# Fitting a helical minibinder to a DUF2624 domain-containing protein

The target, a DUF2624 domain-containing protein or one domain of it: MENVHPMIQQIVNQRINQVTADELYQQAVQFGIPISKDQAARVAGRVHGKNINLFDSAGQKTLRQILVEELGQNMAERLNRRFEELMAKYQ

The starting design, an 88-residue minibinder: MSLEALRAIGDGIYNAMFEWVAYFEIAESDEYPEEEKEKARLQVARADYKIGKLNRLASASPEEAERIKREMREKLDEMEEEYRRRFG

Backbone model:
Amino acid sequence: MENVHPMIQQIVNQRINQVTADELYQQAVQFGIPISKDQAARVAGRVHGKNINLFDSAGQKTLRQILVEELGQNMAERLNRRFEELMAKYQ
Amino acid sequence: MSLEALRAIGDGIYNAMFEWVAYFEIAESDEYPEEEKEKARLQVARADYKIGKLNRLASASPEEAERIKREMREKLDEMEEEYRRRFG
């Protein structure tokens, strides 16, 4: 598997760190992921400005903790497992 | 390559990563009918293809970039037609 280009990593990280509540909620509705508007707002608010790096373990851990605390263990574990599968493919 | 082009590539990968994760959950879940899982598998494959090609595009020479963009356009059109033919 090929590593993601460093400049692309920076852009992807900028996008996740600027994610909005409306964006998260619309994506969840589109894909049938049962989260509330309030949960989406709390996740987006906690991600915003954290400078999360999706391409390193510390950033992934921070995101996972936010998801657990705001969405609950079961939902967060399901989403995080899929994300880890993706990152293993491109890390 | 220009910063504008790199931004467009990064935006595309960001969106495709979200698509990949969401559709992969459906594709691998026993909670969905087989037809819905088949649709999701095609969408995972499409998202995966986009991520890989866009990532290579970010490092491509001008000649290689034109080849990659042409291949992507053709393949994505083919995948879209297959989806419509099977499920549309």
């Amino acid at each position: 598997m090929e590593n993601v280009h460093p400049m692309i990593q920076q852009i992807v990280n900028q996008r996740i760190n600027q994610v909005t509540a409306d964006e998260l909620y619309q994506q969840a509705v589109q894909f049938g992921i049962p989260i509330s508007k309030d949960q989406a707002a709390r996740v987006a608010g906690r991600v915003h400005g954290k400078n999360i790096n999706l391409f390193d373990s510390a950033g992934q851990k921070t995101l996972r903790q936010i998801l657990v605390e705001e969405l609950g263990q079961n939902m967060a574990e399901r989403l995080n497992r899929r994300f880890e599968e993706l990152m293993a493919k491109y890390q | 390559m220009s910063l504008e082009a790199l931004r467009a590539i990064g935006d595309g990968i960001y969106n495709a990563m979200f698509e990949w994760v969401a559709y992969f959950e459906i594709a691998e879940s026993d909670e969905y009918p087989e037809e819905e899982k088949e649709k999701a598998r095609l969408q995972v494959a499409r998202a995966d293809y986009k991520i890989g090609k866009l990532n290579r595009l970010a490092s491509a020479s001008p000649e290689e970039a034109e080849r990659i963009k042409r291949e992507m356009r053709e393949k994505l059109d083919e995948m879209e037609e297959e989806y419509r033919r099977r499920f549309g």

The site is mostly helical. The binder's first helix runs past the target's Ile8, Val12 and Arg15, then on toward its Phe31, Arg78, Arg82 and Leu86. The second helix meets the target's two ends, around Asn3 to His5 and at Lys89 and Tyr90.

However plausible they look, the structures and binding effects here are all computed, not measured. Each variant makes one or two substitutions in the running best, initially the starting design, and is compared with it.

## The first helix, from the target's Arg15 to Arg82

Changing tyrosine 14 to tryptophan is predicted to weaken binding. The tyrosine rests against the target's Val12, Arg15 and Ile16 and forms a hydrogen bond with its Glu23. Tryptophan keeps only Arg15 and Ile16, suggesting that the bigger ring, with no hydroxyl, fits less well. New contacts with the target's Phe31 farther along do not compensate.

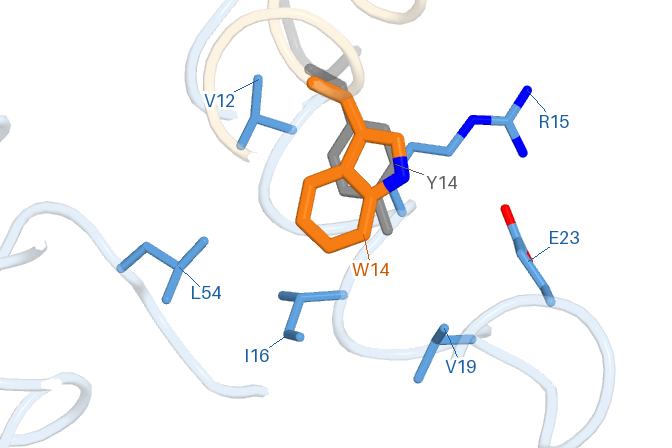
Tyrosine 14 to tryptophan, with the old side chain in gray, the new one in orange and target residues including Val12, Arg15 and Glu23 in blue. Dashes in these pictures mark polar contacts in a single prediction; the text goes by what most predictions agree on, which may be fewer bonds.

With tyrosine 14 to arginine, predicted binding is far weaker. The binder can no longer be placed reliably on the target. A likely reason is that a positive charge replaces an aromatic ring beside hydrophobic side chains and the target's own positive Arg15.

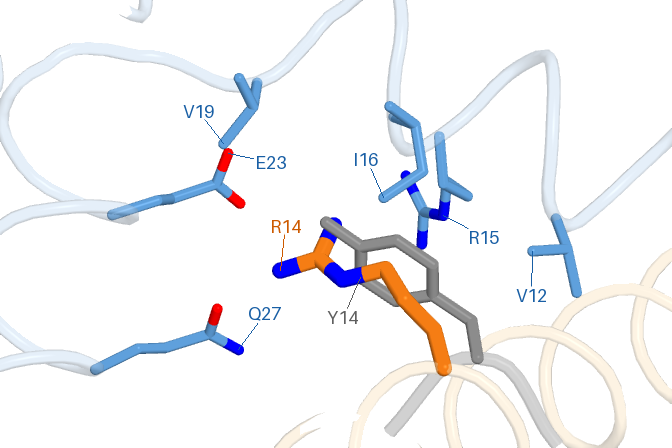
Tyrosine 14 to arginine, with the target's Val12, Arg15, Ile16 and Glu23.

Glutamate 28 to lysine, late in the first helix, is predicted to strengthen binding, and this variant becomes the running best. Both side chains merely graze the target's Arg82. Elsewhere, the binder's Glu19 gains contact with the target's Phe31, while hydrogen bonds to the target's Gln14 and Glu23 disappear. These contacts do not explain the gain.

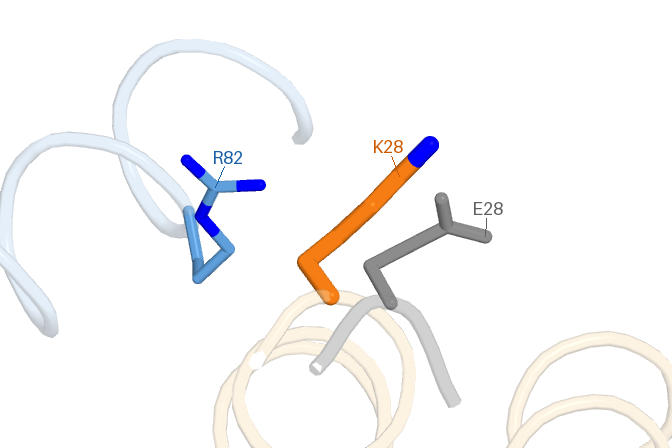
Glutamate 28 to lysine, beside the target's Arg82.

Together, leucine 6 to valine and glutamate 25 to aspartate are predicted to weaken binding. Valine still touches the target's Met7. Aspartate keeps the salt bridges to the target's Arg78 and Arg82 but no longer lies snugly against Arg78. Shorter reach may be the cost, though either substitution could be responsible.

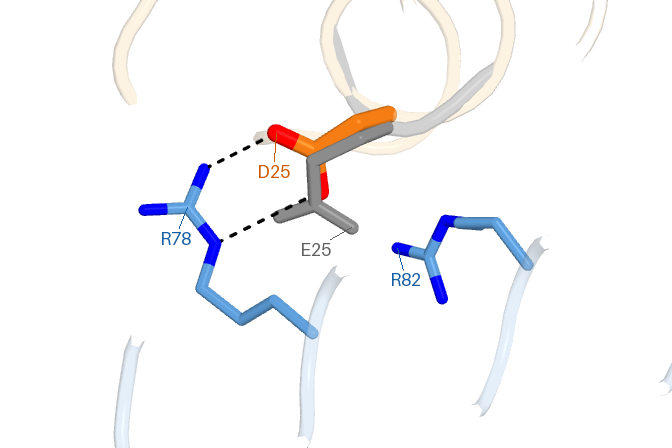
Glutamate 25 to aspartate, with the target's Arg78 and Arg82.

Pairing tryptophan 20 to tyrosine with glutamate 25 to aspartate also gives weaker predicted binding. The smaller ring stays on the target's Leu86 but loses its Glu85, and aspartate retains only the salt bridge to the target's Arg78. Both aspartate variants thus give up some contact with the arginines, although neither isolates that substitution.

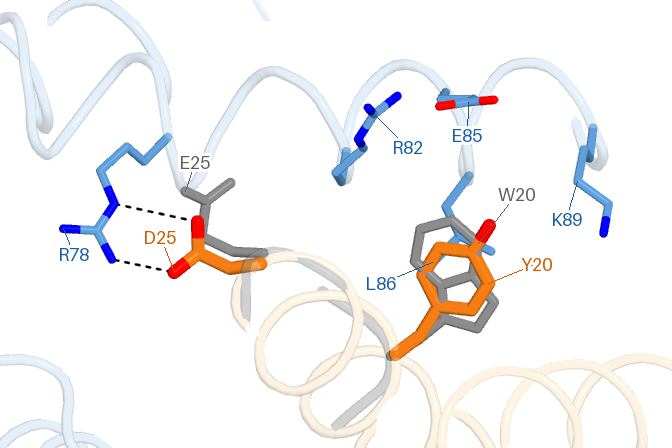
Tryptophan 20 to tyrosine and glutamate 25 to aspartate, with the target's Arg78, Arg82, Glu85 and Leu86.

## Around the target's Met7 and Ile8

Glycine 10 to glutamate, combined with glutamate 19 to glycine, is predicted to weaken binding greatly, and no dependable bound arrangement emerges. The binder's Gly10 sits just off the target's Ile8, Ile11 and Val12, a greasy patch that probably has little room for a charged side chain. Glycine at 19 removes the side chain that met the target's Phe31 and may also loosen the helix.

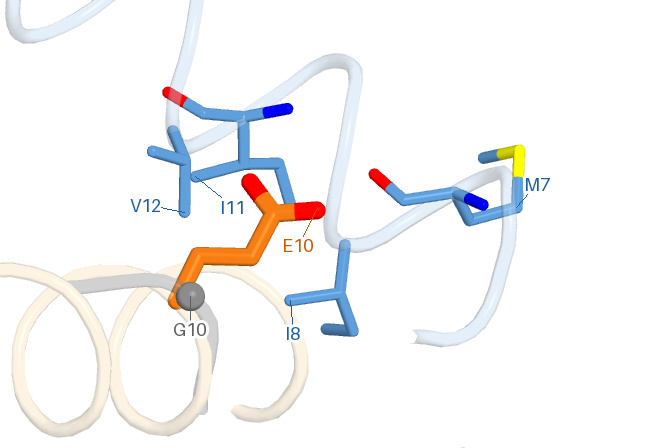
Glycine 10 to glutamate, overlaid on the earlier design's pose, with the target's Met7, Ile8, Ile11 and Val12.

Near the binder's N-terminus, leucine 3 to glutamate makes predicted binding weaker. Leucine brushes the target's Met7, whereas glutamate finds no lasting partner. Even this light hydrophobic touch may be useful, though it is thin evidence for a cause.

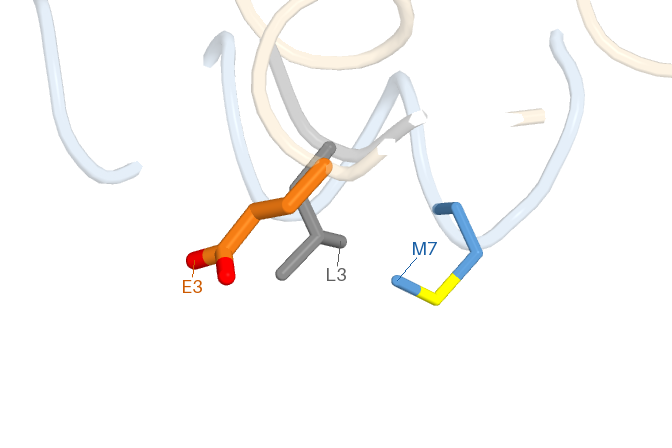
Leucine 3 to glutamate, with the target's Met7.

## The second helix and the target's C-terminal end

The next variant combines aspartate 48 to glycine with isoleucine 51 to aspartate, and predicted binding is much weaker. In the running best, Asp48 forms a salt bridge with the target's Lys89 and a hydrogen bond with its Tyr90, while the binder's Ile51 leans on that same tyrosine. The variant's position on the target is uncertain, plausibly because it surrenders polar and hydrophobic contacts at once.

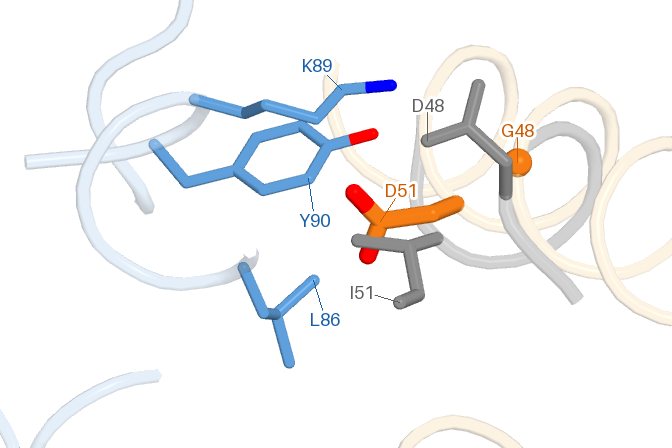
Aspartate 48 to glycine and isoleucine 51 to aspartate, overlaid on the earlier design's pose, with the target's Leu86, Lys89 and Tyr90.

On its own, aspartate 48 to serine is predicted to weaken binding. Serine manages a backbone hydrogen bond with the target's Tyr90, but the salt bridge to its Lys89 is gone. The hydrogen bonds to the target's Gln14 and Glu23 return without rescuing the variant, which suggests that the negative charge at 48 matters.

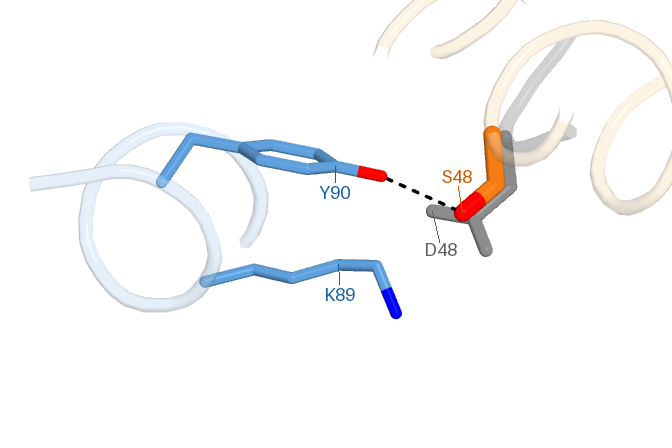
Aspartate 48 to serine, with the target's Lys89 and Tyr90.

## The middle of the interface and its edges

Methionine 17 to phenylalanine plus tryptophan 20 to isoleucine is predicted to weaken binding sharply. Methionine touches the target's Leu86, and phenylalanine adds its Val12, Phe55 and Met87. Isoleucine keeps the target's Leu86 but loses Glu85. The rigid ring at 17 may crowd the site, or losing the broad tryptophan may outweigh any gain. Either way, touching more residues does not guarantee a better prediction.

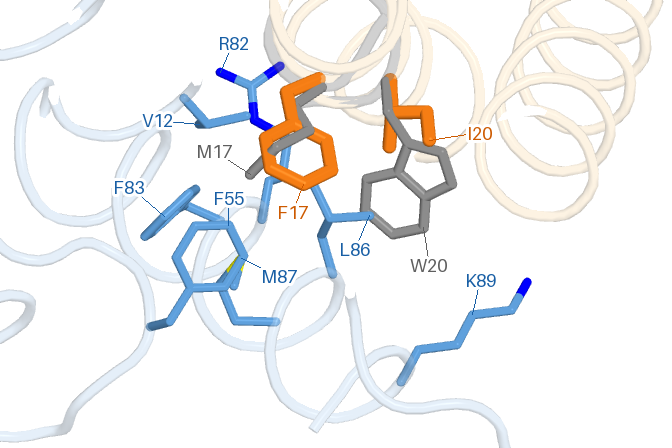
Methionine 17 to phenylalanine and tryptophan 20 to isoleucine, with the target's Val12, Phe55, Leu86 and Met87.

When glutamate 19 to glycine comes with isoleucine 26 to glutamate, predicted binding is far weaker and the modelled complex becomes unreliable. Both original side chains border the target's Phe31, the isoleucine only loosely. Both variants with glycine at 19 fare badly, consistent with a destabilized helix, but each also introduces a charge near a hydrophobic surface.

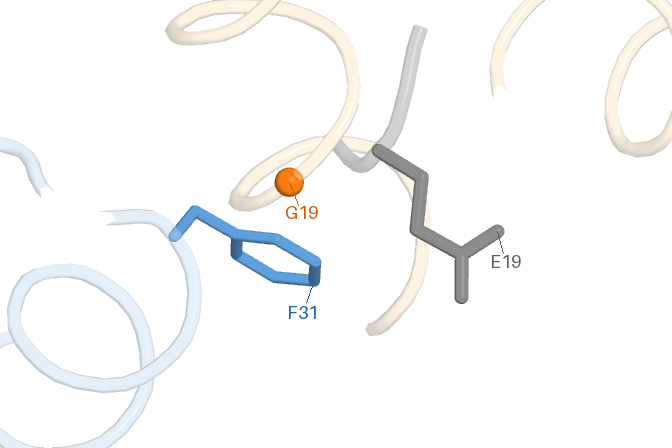
Glutamate 19 to glycine, overlaid on the earlier design's pose, with the target's Phe31.

Phenylalanine 24 to leucine in the first helix, with glycine 52 to lysine in the second, is predicted to strengthen binding. Both join Lys28 in the running best. Leucine keeps the target's Arg82 while letting go of its Glu85, and the binder's Met17 now reaches the target's Phe55. Lysine 52 settles against the target's Tyr90, which glycine hardly reached.

There are apparent costs: the binder's Lys52 and Lys28 lie near the target's positive Lys89 and Arg82, respectively. Better packing, or a steadier helix without glycine, may outweigh that repulsion, but the credit cannot be divided.

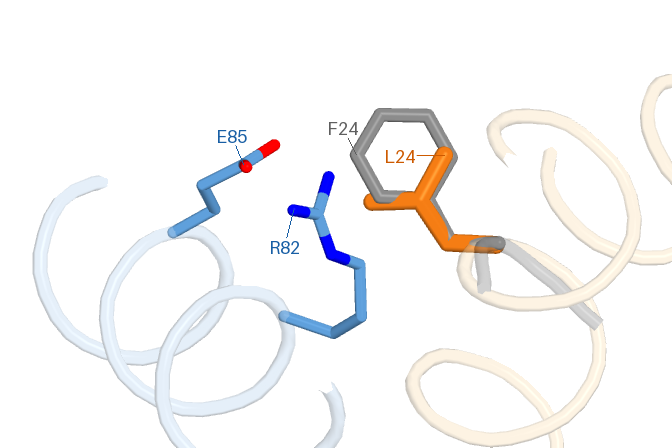
Phenylalanine 24 to leucine, with the target's Arg82 and Glu85.

Alanine 22 to tyrosine leaves predicted binding essentially unchanged, so it is not kept. Alanine touches only the target's Phe31, while tyrosine also reaches its Gln27, Ile33 and Leu79. Meanwhile, the binder's Met17 and Phe18 lose the target's Phe55 and Phe31, respectively, so gains and losses may cancel.

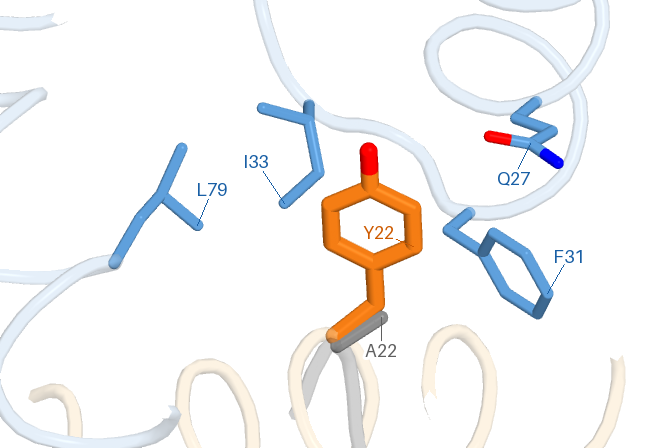
Alanine 22 to tyrosine, with the target's Gln27, Phe31, Ile33 and Leu79.

With tyrosine 14 to leucine and lysine 28 to methionine, predicted binding is weaker. Leucine holds the target's Val12 and Arg15 but misses its Ile16, and the binder's Met17 slips off Val12. Methionine 28 stays against the target's Arg82 without the charge repulsion. That looks harmless, making the lost tyrosine the likelier cause, in line with the earlier substitutions at 14.

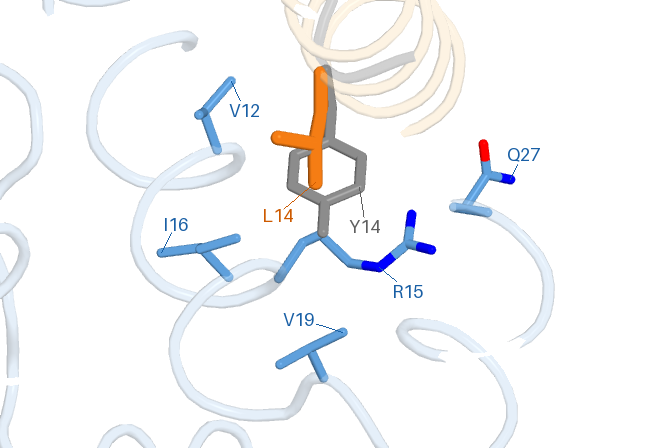
Tyrosine 14 to leucine, with the target's Val12, Arg15 and Ile16.

Phenylalanine 18 to tyrosine and lysine 52 to histidine together give stronger predicted binding and a new running best. The ring at 18 keeps the target's Gln27 and trades its Phe31 for Leu24. Histidine leaves the target's Tyr90 and the repulsion from its Lys89, instead touching and hydrogen bonding to its Glu2. The binder's Asn55 also bonds to that glutamate, and its Tyr14 regains the target's Glu23. This richer polar network could explain the gain, though neither substitution is tested alone.

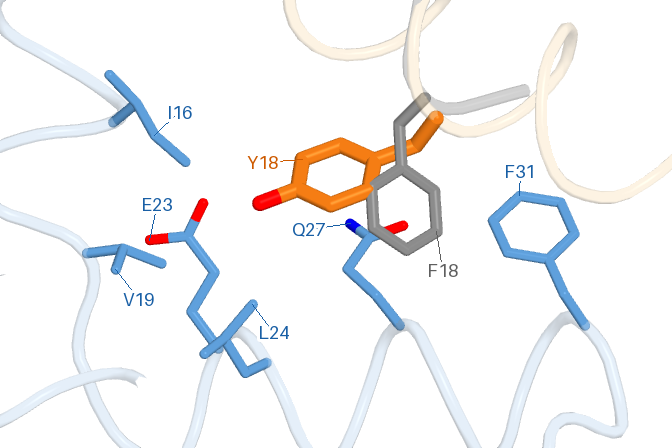
Phenylalanine 18 to tyrosine, with the target's Glu23, Leu24, Gln27 and Phe31.

Aspartate 11 to glutamate with valine 21 to leucine is predicted to weaken binding severely, although each adds just one carbon. Glutamate preserves the salt bridge to the target's Arg15 and also lies along it. Leucine keeps the target's Arg82 and Phe83 but exchanges its Leu79 for Leu86. The binder's Glu25 and His52 also lose packing against the target's Arg82 and Glu2. Extra bulk at 21 may nudge the helix out of place, but these modest shifts do not fully explain so large an effect.

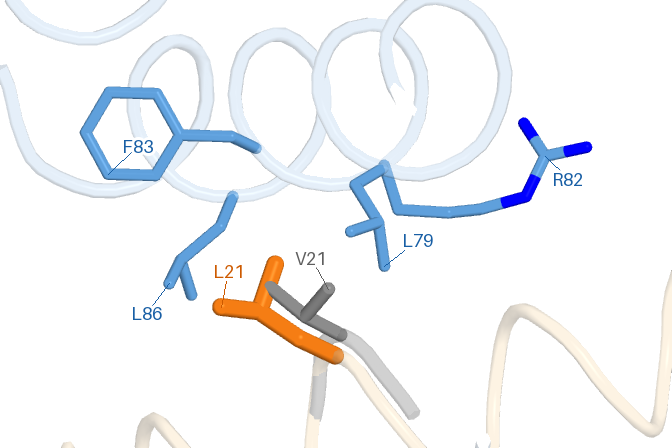
Valine 21 to leucine, with the target's Leu79, Arg82, Phe83 and Leu86.

## The whole interface

The best design overall carries phenylalanine 18 to tyrosine, phenylalanine 24 to leucine, glutamate 28 to lysine and glycine 52 to histidine. Its predicted binding is far stronger than the starting design's, and its interface is modelled with confidence.

Its sequence: MSLEALRAIGDGIYNAMYEWVAYLEIAKSDEYPEEEKEKARLQVARADYKIHKLNRLASASPEEAERIKREMREKLDEMEEEYRRRFG

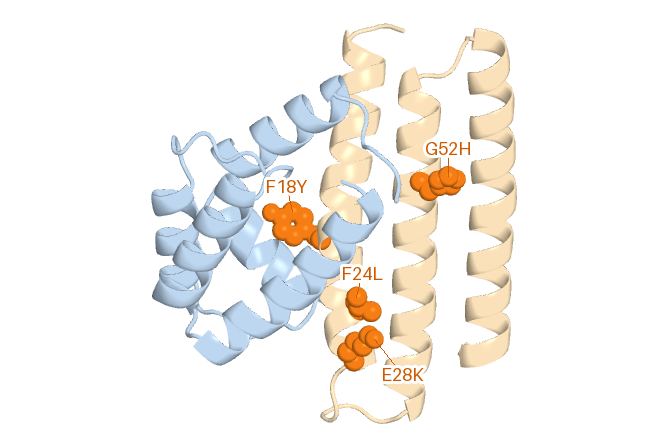
The final complex, with the target in pale blue, the binder in pale orange and side chains that differ from the start as orange spheres.

The predictions favor a binder whose first helix presents a closely fitted hydrophobic face. Tyrosine at 14, against the target's Val12, Arg15 and Ile16, outperforms every replacement tried. The binder's Met17 and Trp20 cover the target's Leu86, and its compact Val21 sits against the target's Leu79 and Phe83, though the evidence for these three comes from paired substitutions. The binder's Ile9 and Ile13, never varied, cover the target's Ile8.

Around that face, the favored designs pair acids with the target's positive charges: the binder's Asp11 with Arg15, its Glu25 with Arg78 and Arg82, and its Asp48 with Lys89. On the second helix, hydrophobic Ile51 meets the target's Tyr90, while polar His52 and Asn55 engage the target's N-terminal loop. The binder's Tyr18 and Leu24 each arrive in a favorable pair, and its Lys28 helps for reasons that remain unclear.

The predictions argue against removing the charge at binder position 48 or adding one at 3 or 14. More tentatively, they disfavor acids at 10, 26 and 51, glycine at 19, shorter side chains at 20 and 25, and extra bulk at 17 and 21.